The starting design was a 63-residue minibinder, with two helices followed by three strands, and it had no reliably predicted position on its target, a TOBE domain-containing protein from Hyphomicrobiales. All structures and binding effects here were computed, not measured, and may be mistaken.

Target sequence: MGEANFLPAKVSRTAGDEAEVETALGRAVLPAAAFVSGSPVDGQAVTLCIRPEHFRSAQADEPTVSLGRGRITGSAFFGTHHRCHVAADGMVLTAHLPQTETPDVGAELDLRLTADSIVVLQDGAGV

Starting binder sequence: MSLEEVMERAARGEDMEEEFEEHGIVDYYEQAYYDEKGNLIVNMAFITKDGKAYLVRVEIPKQ

Predicted structure:
């Protein structure tokens, strides 16, 4: 149980076992299985729930989806990682970067994740 | 106490651990930040054992 980023989104397309979502940062294709309350619904407003430790920096081998770009506005070193605040289109996200990185305040960051690390909340569906 | 009330009180910082168990809550996610006016915004998502998810958002006014 822990810290997360909540990112507003809208389902822009459904196809087979996938759904495309649109956020202020861009579009991303997610597996339908990421929708925890039921099947994706075209046009539905949803919330992407993303843990800070699931952001991937420039790793060559993993398939990732990009949510868009943000700018680092602050960081703190926690021994095993850097906890960074990232400004992205009027929002502030929290991301963990590996201890080997040197996060520069003001630098841009590609906000990448494995698609199966994103949880999609269909607000009101279970209430 | 209703699930909605449990979620809202938890988002406001109350210890609801016994009520979580009673309502079948098995995981939760939390985001807290200050908005442009200085209000504290708390978003929480609660995952129940049957796989459903519930979202709550509270706003705590600036002092």
């Amino acid at each position: 149980m822990g810290e997360a980023n909540f990112l507003p989104a809208k389902v822009s397309r459904t196809a087979g076992d996938e759904a495309e979502v649109e956020t202020a940062l861009g579009r991303a294709v997610l597996p339908a299985a990421a929708f925890v309350s039921g099947s994706p619904v075209d046009g539905q407003a949803v919330t992407l729930c993303i843990r800070p430790e699931h952001f991937r920096s420039a790793q060559a081998d993993e398939p990732t989806v990009s949510l868009g770009r943000g700018r680092i506005t602050g960081s703190a070193f926690f021994g095993t990682h850097h906890r960074c605040h990232v400004a992205a289109d009027g929002m502030v996200l929290t991301a963990h970067l590996p201890q080997t990185e040197t996060p520069d305040v003001g630098a841009e960051l590609d906000l990448r994740l494995t698609a199966d690390s994103i949880v999609v909340l269909q607000d009101g569906a279970g209430v | 106490m209703s699930l909605e009330e449990v979620m809202e009180r938890a988002a406001r910082g109350e210890d609801m651990e016994e009520e979580f168990e009673e309502h079948g809550i098995v995981d939760y996610y939390e985001q807290a930040y200050y908005d442009e006016k200085g209000n504290l915004i708390v978003n929480m998502a609660f995952i129940t054992k049957d796989g459903k998810a519930y979202l709550v958002r509270v706003e705590i006014p600036k002092q």

Each candidate was made from, and compared with, the baseline: the best design up to that point.

The first candidate changed binder Asp27 to Glu, Glu30 to Met and Gln31 to Glu, and it came out behind in the prediction. All three lay in the first strand. Neither design could be placed on the target with confidence, so contacts offered no explanation.

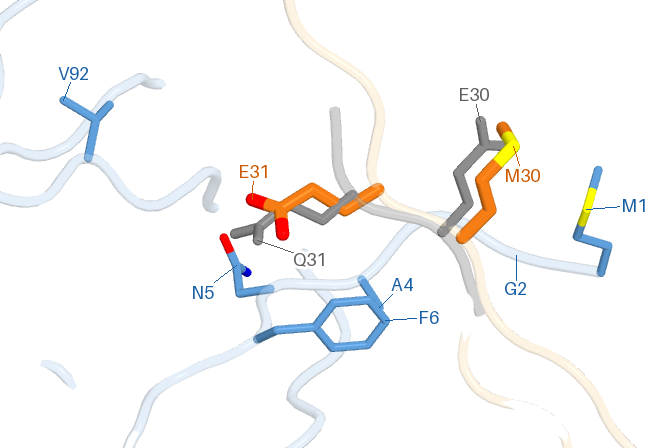
Glu30 to Met and Gln31 to Glu, with old side chains in gray, new ones in orange, and target residues including Gly2, Ala4 and Phe6 in blue. These views use one predicted model apiece and draw its polar contacts as dashes; some don't hold up in repeat predictions, and the text doesn't count them.

Asp27 to Glu with Lys52 to Asp was predicted to be about neutral. Lengthening an acid in the first strand and reversing a charge in the third left the binder's position unresolved, and the baseline stood.

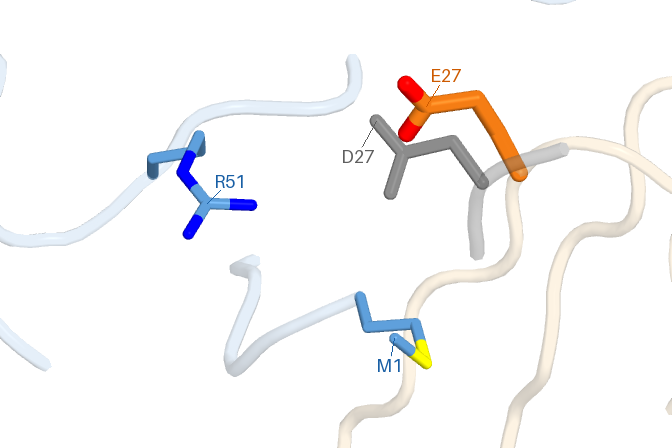
Asp27 to Glu, shown with target Met1 and Arg51.

For Asp27 to Phe alone, the predicted effect was negative. An aromatic ring in place of the small first-strand acid gave no dependable interface to interpret, and it was not kept.

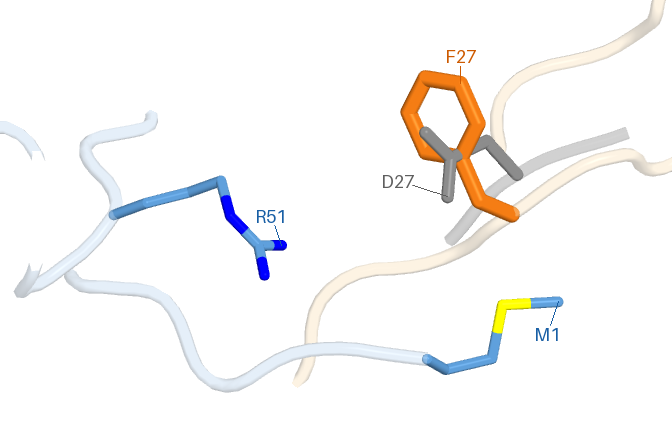
Asp27 to Phe, shown with target Met1 and Arg51.

Asp27 to Glu by itself left predicted affinity about the same, with the placement still uncertain and the baseline unchanged. This suggested that the first candidate's loss had involved the replacements at 30 or 31.

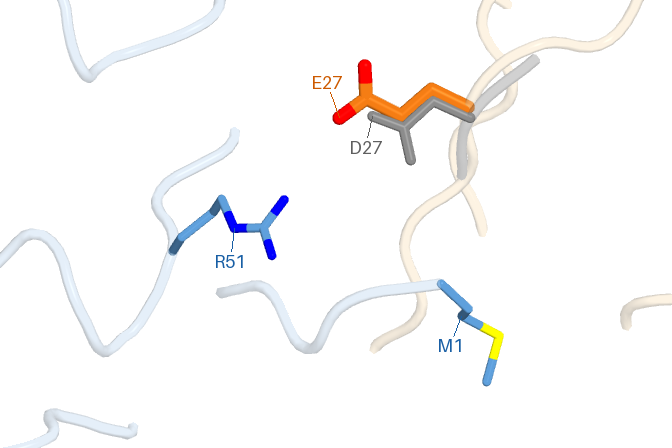
Target Met1 and Arg51 alongside the binder's Asp27 to Glu replacement.

Glu30 to Trp together with Ile47 to Phe came out far ahead in the prediction, and both entered the baseline. The binder now had a defined position. In the first strand, Trp30 made backbone-to-backbone hydrogen bonds with target Gly2 and Ala4 and lay against target Gly2 and Glu3. In the second, Phe47 rested on target Val119. The rings may have supplied useful nonpolar surface, and removing an acid near target Glu3 may have helped, but neither replacement could be credited alone.

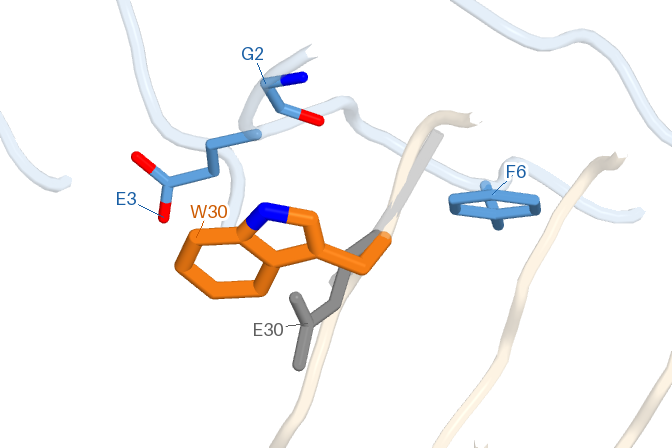
Glu30 to Trp, with target Gly2, Glu3 and Phe6.

Tyr29 to Arg with Phe47 to Asn made the design far less likely to bind, by the model. Tyr29, in the first strand, had touched target Met1, Ala4, Cys49 and Arg51. Arginine kept only Ala4 and Arg51, bringing its positive charge close to the latter, while Asn47 lost the contact with target Val119. Charge repulsion and lost hydrophobic packing were both plausible causes, and the pair was dropped.

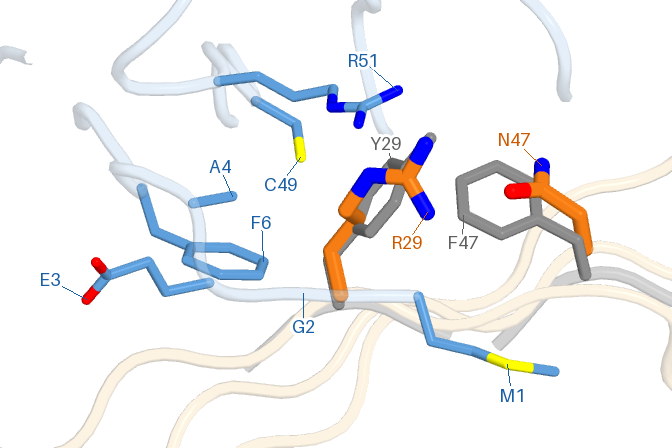
Tyr29 to Arg and Phe47 to Asn, with target residues including Met1, Ala4, Cys49 and Arg51.

With Asp15 to Asn, Phe20 to Leu and Met44 to Phe, predicted affinity increased, and all three were carried forward. Binder positions 15, in a loop, and 20, in the second helix, made no lasting target contact before or after. Position 44, in the second strand, only grazed target Phe6 with either side chain. Elsewhere, binder Ala45 gained contact with target Leu121 and binder Tyr29 lost target Cys49. The binder may have settled differently, but the contacts did not clearly explain the gain.

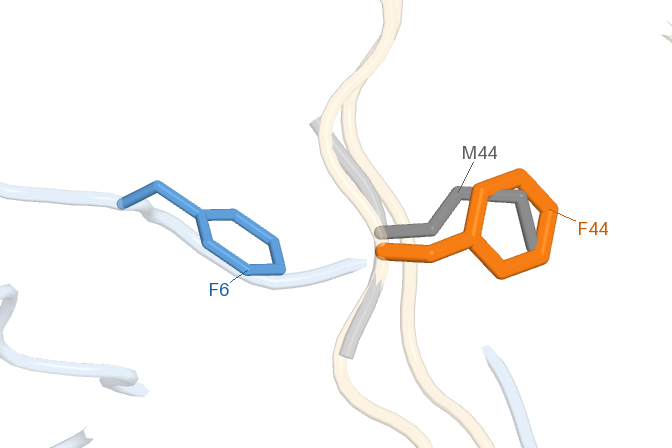
Met44 to Phe, shown with target Phe6.

His23 to Phe came out roughly level in the prediction and was not retained. Neither side chain engaged the target consistently from this second-helix position, which probably explained the indifference.

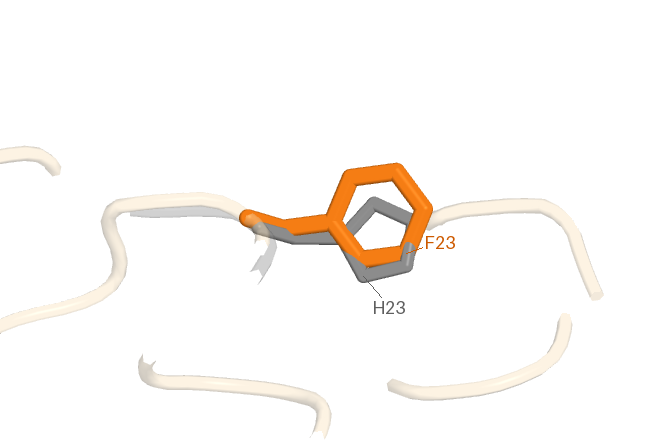
His23 to Phe, with no target residue near enough to be drawn.

Glu4 to Leu was predicted to be beneficial and joined the baseline. The glutamate, in the first helix, had made no persistent contact, whereas leucine lay against Gly124 and Ala125 in a target helix. Those small residues probably suited a nonpolar neighbor better than a charged one. The binder's third strand also gained contacts: Lys52 met target Ser37, Ala53 formed a backbone hydrogen bond with target Gln122, and Tyr54 leaned on that same glutamine.

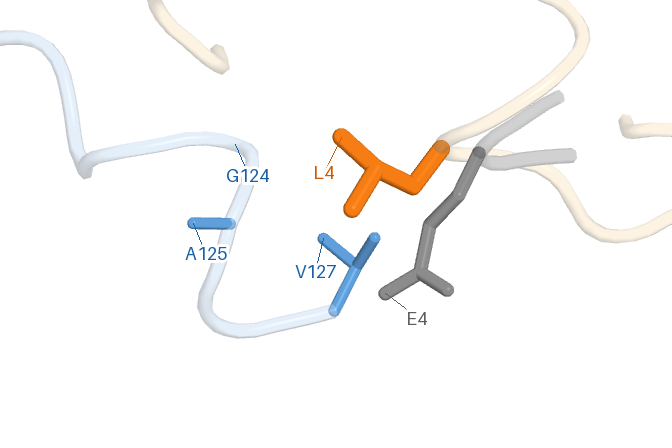
Glu4 to Leu, with target Gly124, Ala125 and Val127.

Combining Tyr29 to Glu, Phe44 to Tyr and Lys52 to Leu had a strongly negative predicted effect. In the baseline, Tyr29 touched target Met1, Gly2, Ala4 and Arg51 and hydrogen-bonded to that arginine, Phe44 brushed target Phe6, and Lys52 met target Ser37. The candidate could no longer be placed reliably and was discarded. Glutamate can pair with arginine in principle, but nothing here showed it doing so, and the cause could not be narrowed to one replacement.

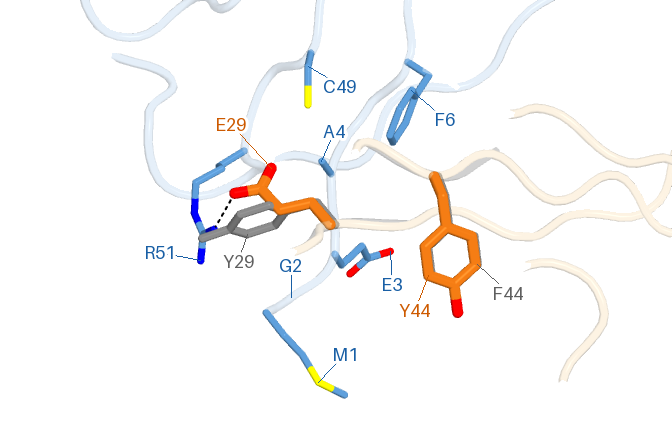
Tyr29 to Glu and Phe44 to Tyr, with target residues including Met1, Ala4, Phe6 and Arg51.

Tyr29 to Met, on its own, fell far behind in the prediction. Methionine still reached target Ala4 and Arg51, but lost target Met1, Gly2 and the hydrogen bond to Arg51. Binder Leu4, Ala45 and Lys52 also came away from target Gly124, Leu121 and Ser37, respectively. A new salt bridge from binder Asp27 to target Arg51 and contact between binder Trp30 and target Glu3 did not compensate. The site appeared to favor tyrosine's broad ring and hydroxyl over a flexible hydrophobic chain, and Tyr29 stayed.

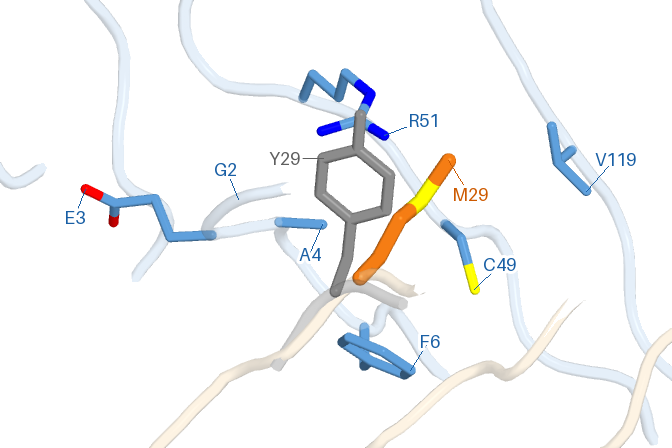
Tyr29 to Met, with target residues including Gly2, Ala4, Cys49 and Arg51.

Changing Leu55 to Ile sharply decreased predicted affinity. Both side chains, in the third strand, contacted target Phe6, Thr47 and Leu121, but the backbone hydrogen bonds to target Gln122 and Gly124 disappeared with isoleucine. Binder Leu4 also left target Gly124 and Ala125, and binder Lys52 left target Ser37, although binder Tyr29 regained target Cys49. Isoleucine branches closer to the backbone, which may have shifted the strand enough to break its pairing. Leucine was retained.

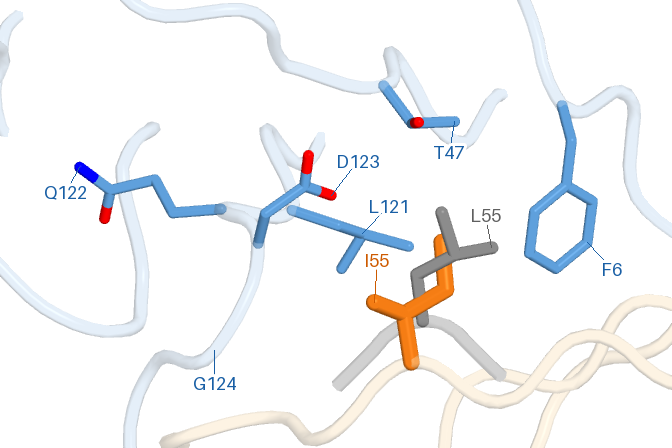
Leu55 to Ile, with target residues including Phe6, Thr47, Leu121, Gln122 and Gly124.

Trp30 to Asn plus Tyr54 to Thr was predicted to be strongly deleterious. Asn30 preserved the backbone hydrogen bonds but no longer lay against target Gly2. Tyr54 had covered target Gln122, Gly124 and Val127, of which threonine reached only Val127. Binder Leu4 lost the target helix, and binder Tyr29 lost target Ala4. The smaller side chains probably covered too little surface, though their shares of the loss were unknown, and neither was kept.

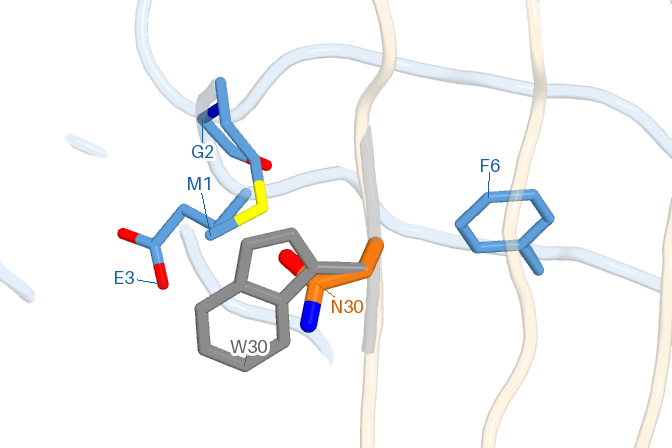
Trp30 to Asn, with target Met1, Gly2, Glu3 and Phe6.

A candidate carrying Asn43 to Arg, Phe47 to Leu and Lys52 to Ile was much less likely to bind, by the model. Position 43, in the second strand, still touched target Phe6. Position 47 moved from target Val119 to Val36, and position 52 traded target Ser37 for glancing contact with target Gln122 and Gly124. Binder Leu4 lost the target helix and binder Tyr29 lost target Met1, while the first strand picked up contacts with target Glu3, Phe6 and Cys49. This suggested a shift of the whole binder, and the baseline held.

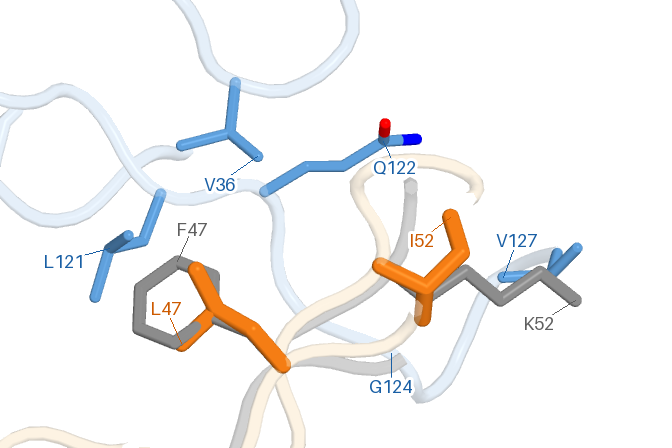
Lys52 to Ile and Phe47 to Leu, with the old binder laid onto the new pose, alongside target Val36, Leu121, Gln122, Gly124 and Val127.

Leu4 to Lys, Trp30 to Glu and Phe44 to Met together came out far behind in the prediction and were dropped. Lys4 did not maintain leucine's contact with target Gly124 and Ala125. Glu30 kept the backbone hydrogen bonds but lost the packing against target Gly2, and Met44 skimmed target Phe6 as phenylalanine had. Also gone were the links from binder Tyr29, Lys52 and Ala53 to target Met1, Ser37 and Gln122, respectively. The result fitted a preference for hydrophobic over charged side chains at 4 and 30, without separating them.

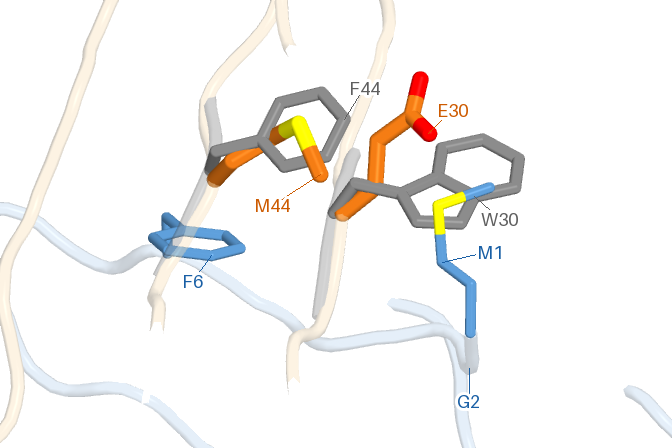
Trp30 to Glu and Phe44 to Met, with target Met1, Gly2 and Phe6.

For Asn43 to Gln with Ala45 to Glu, predicted affinity decreased greatly. Both original second-strand residues had touched target Phe6, and Ala45 also met target Leu121. The candidate had no dependable placement and was set aside. A larger, charged side chain at 45 may have been hard to fit against that hydrophobic patch, though Gln43 could have contributed.

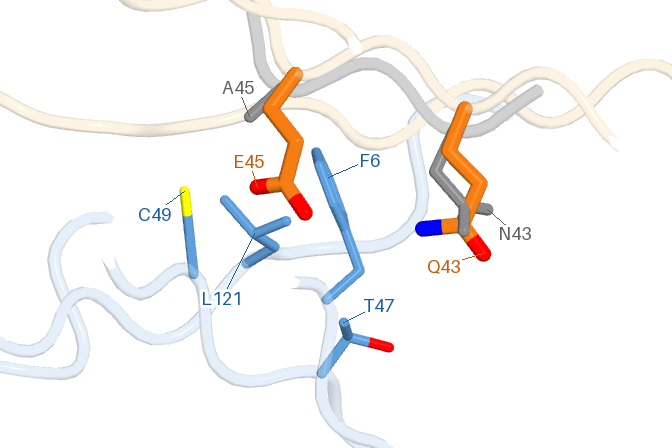
Ala45 to Glu and Asn43 to Gln, with the candidate laid onto the earlier design's pose, alongside target Phe6, Thr47, Cys49 and Leu121.

The best design overall was the baseline reached with Glu4 to Leu, which also carried Asp15 to Asn, Phe20 to Leu, Glu30 to Trp, Met44 to Phe and Ile47 to Phe. It came out far ahead of the start in the prediction, with a confidently modelled interface.

Final binder sequence: MSLLEVMERAARGENMEEELEEHGIVDYYWQAYYDEKGNLIVNFAFFTKDGKAYLVRVEIPKQ

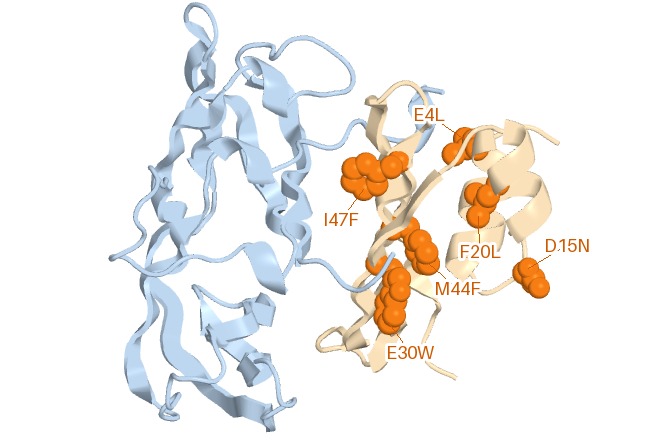
The whole final complex, with the target in pale blue, the binder in pale orange and side chains that differ from the start as orange spheres.

For this target, the predictions favored a binder whose strands made backbone hydrogen bonds near both ends of the target chain: binder Tyr28 and Trp30 to the stretch at target Gly2 and Ala4, and binder Ala53 and Leu55 to the stretch at target Gln122 and Gly124. Single replacements gave the clearest side-chain preferences. These were tyrosine at 29, hydrogen-bonded to target Arg51; leucine at 55, against target Phe6, Thr47 and Leu121; and leucine at 4, against target Gly124 and Ala125. Combined replacements pointed, less certainly, to aromatic rings at binder positions 30, 47 and 54 and a small nonpolar residue at 45.

The predictions disfavored candidates that put charges at binder positions 4, 29, 30 or 45, or exchanged the interface rings for small polar groups. Hydrophobicity alone was not enough in the model: Met29 and Ile55 each kept some or all of the local packing, yet lost hydrogen bonds and much predicted affinity.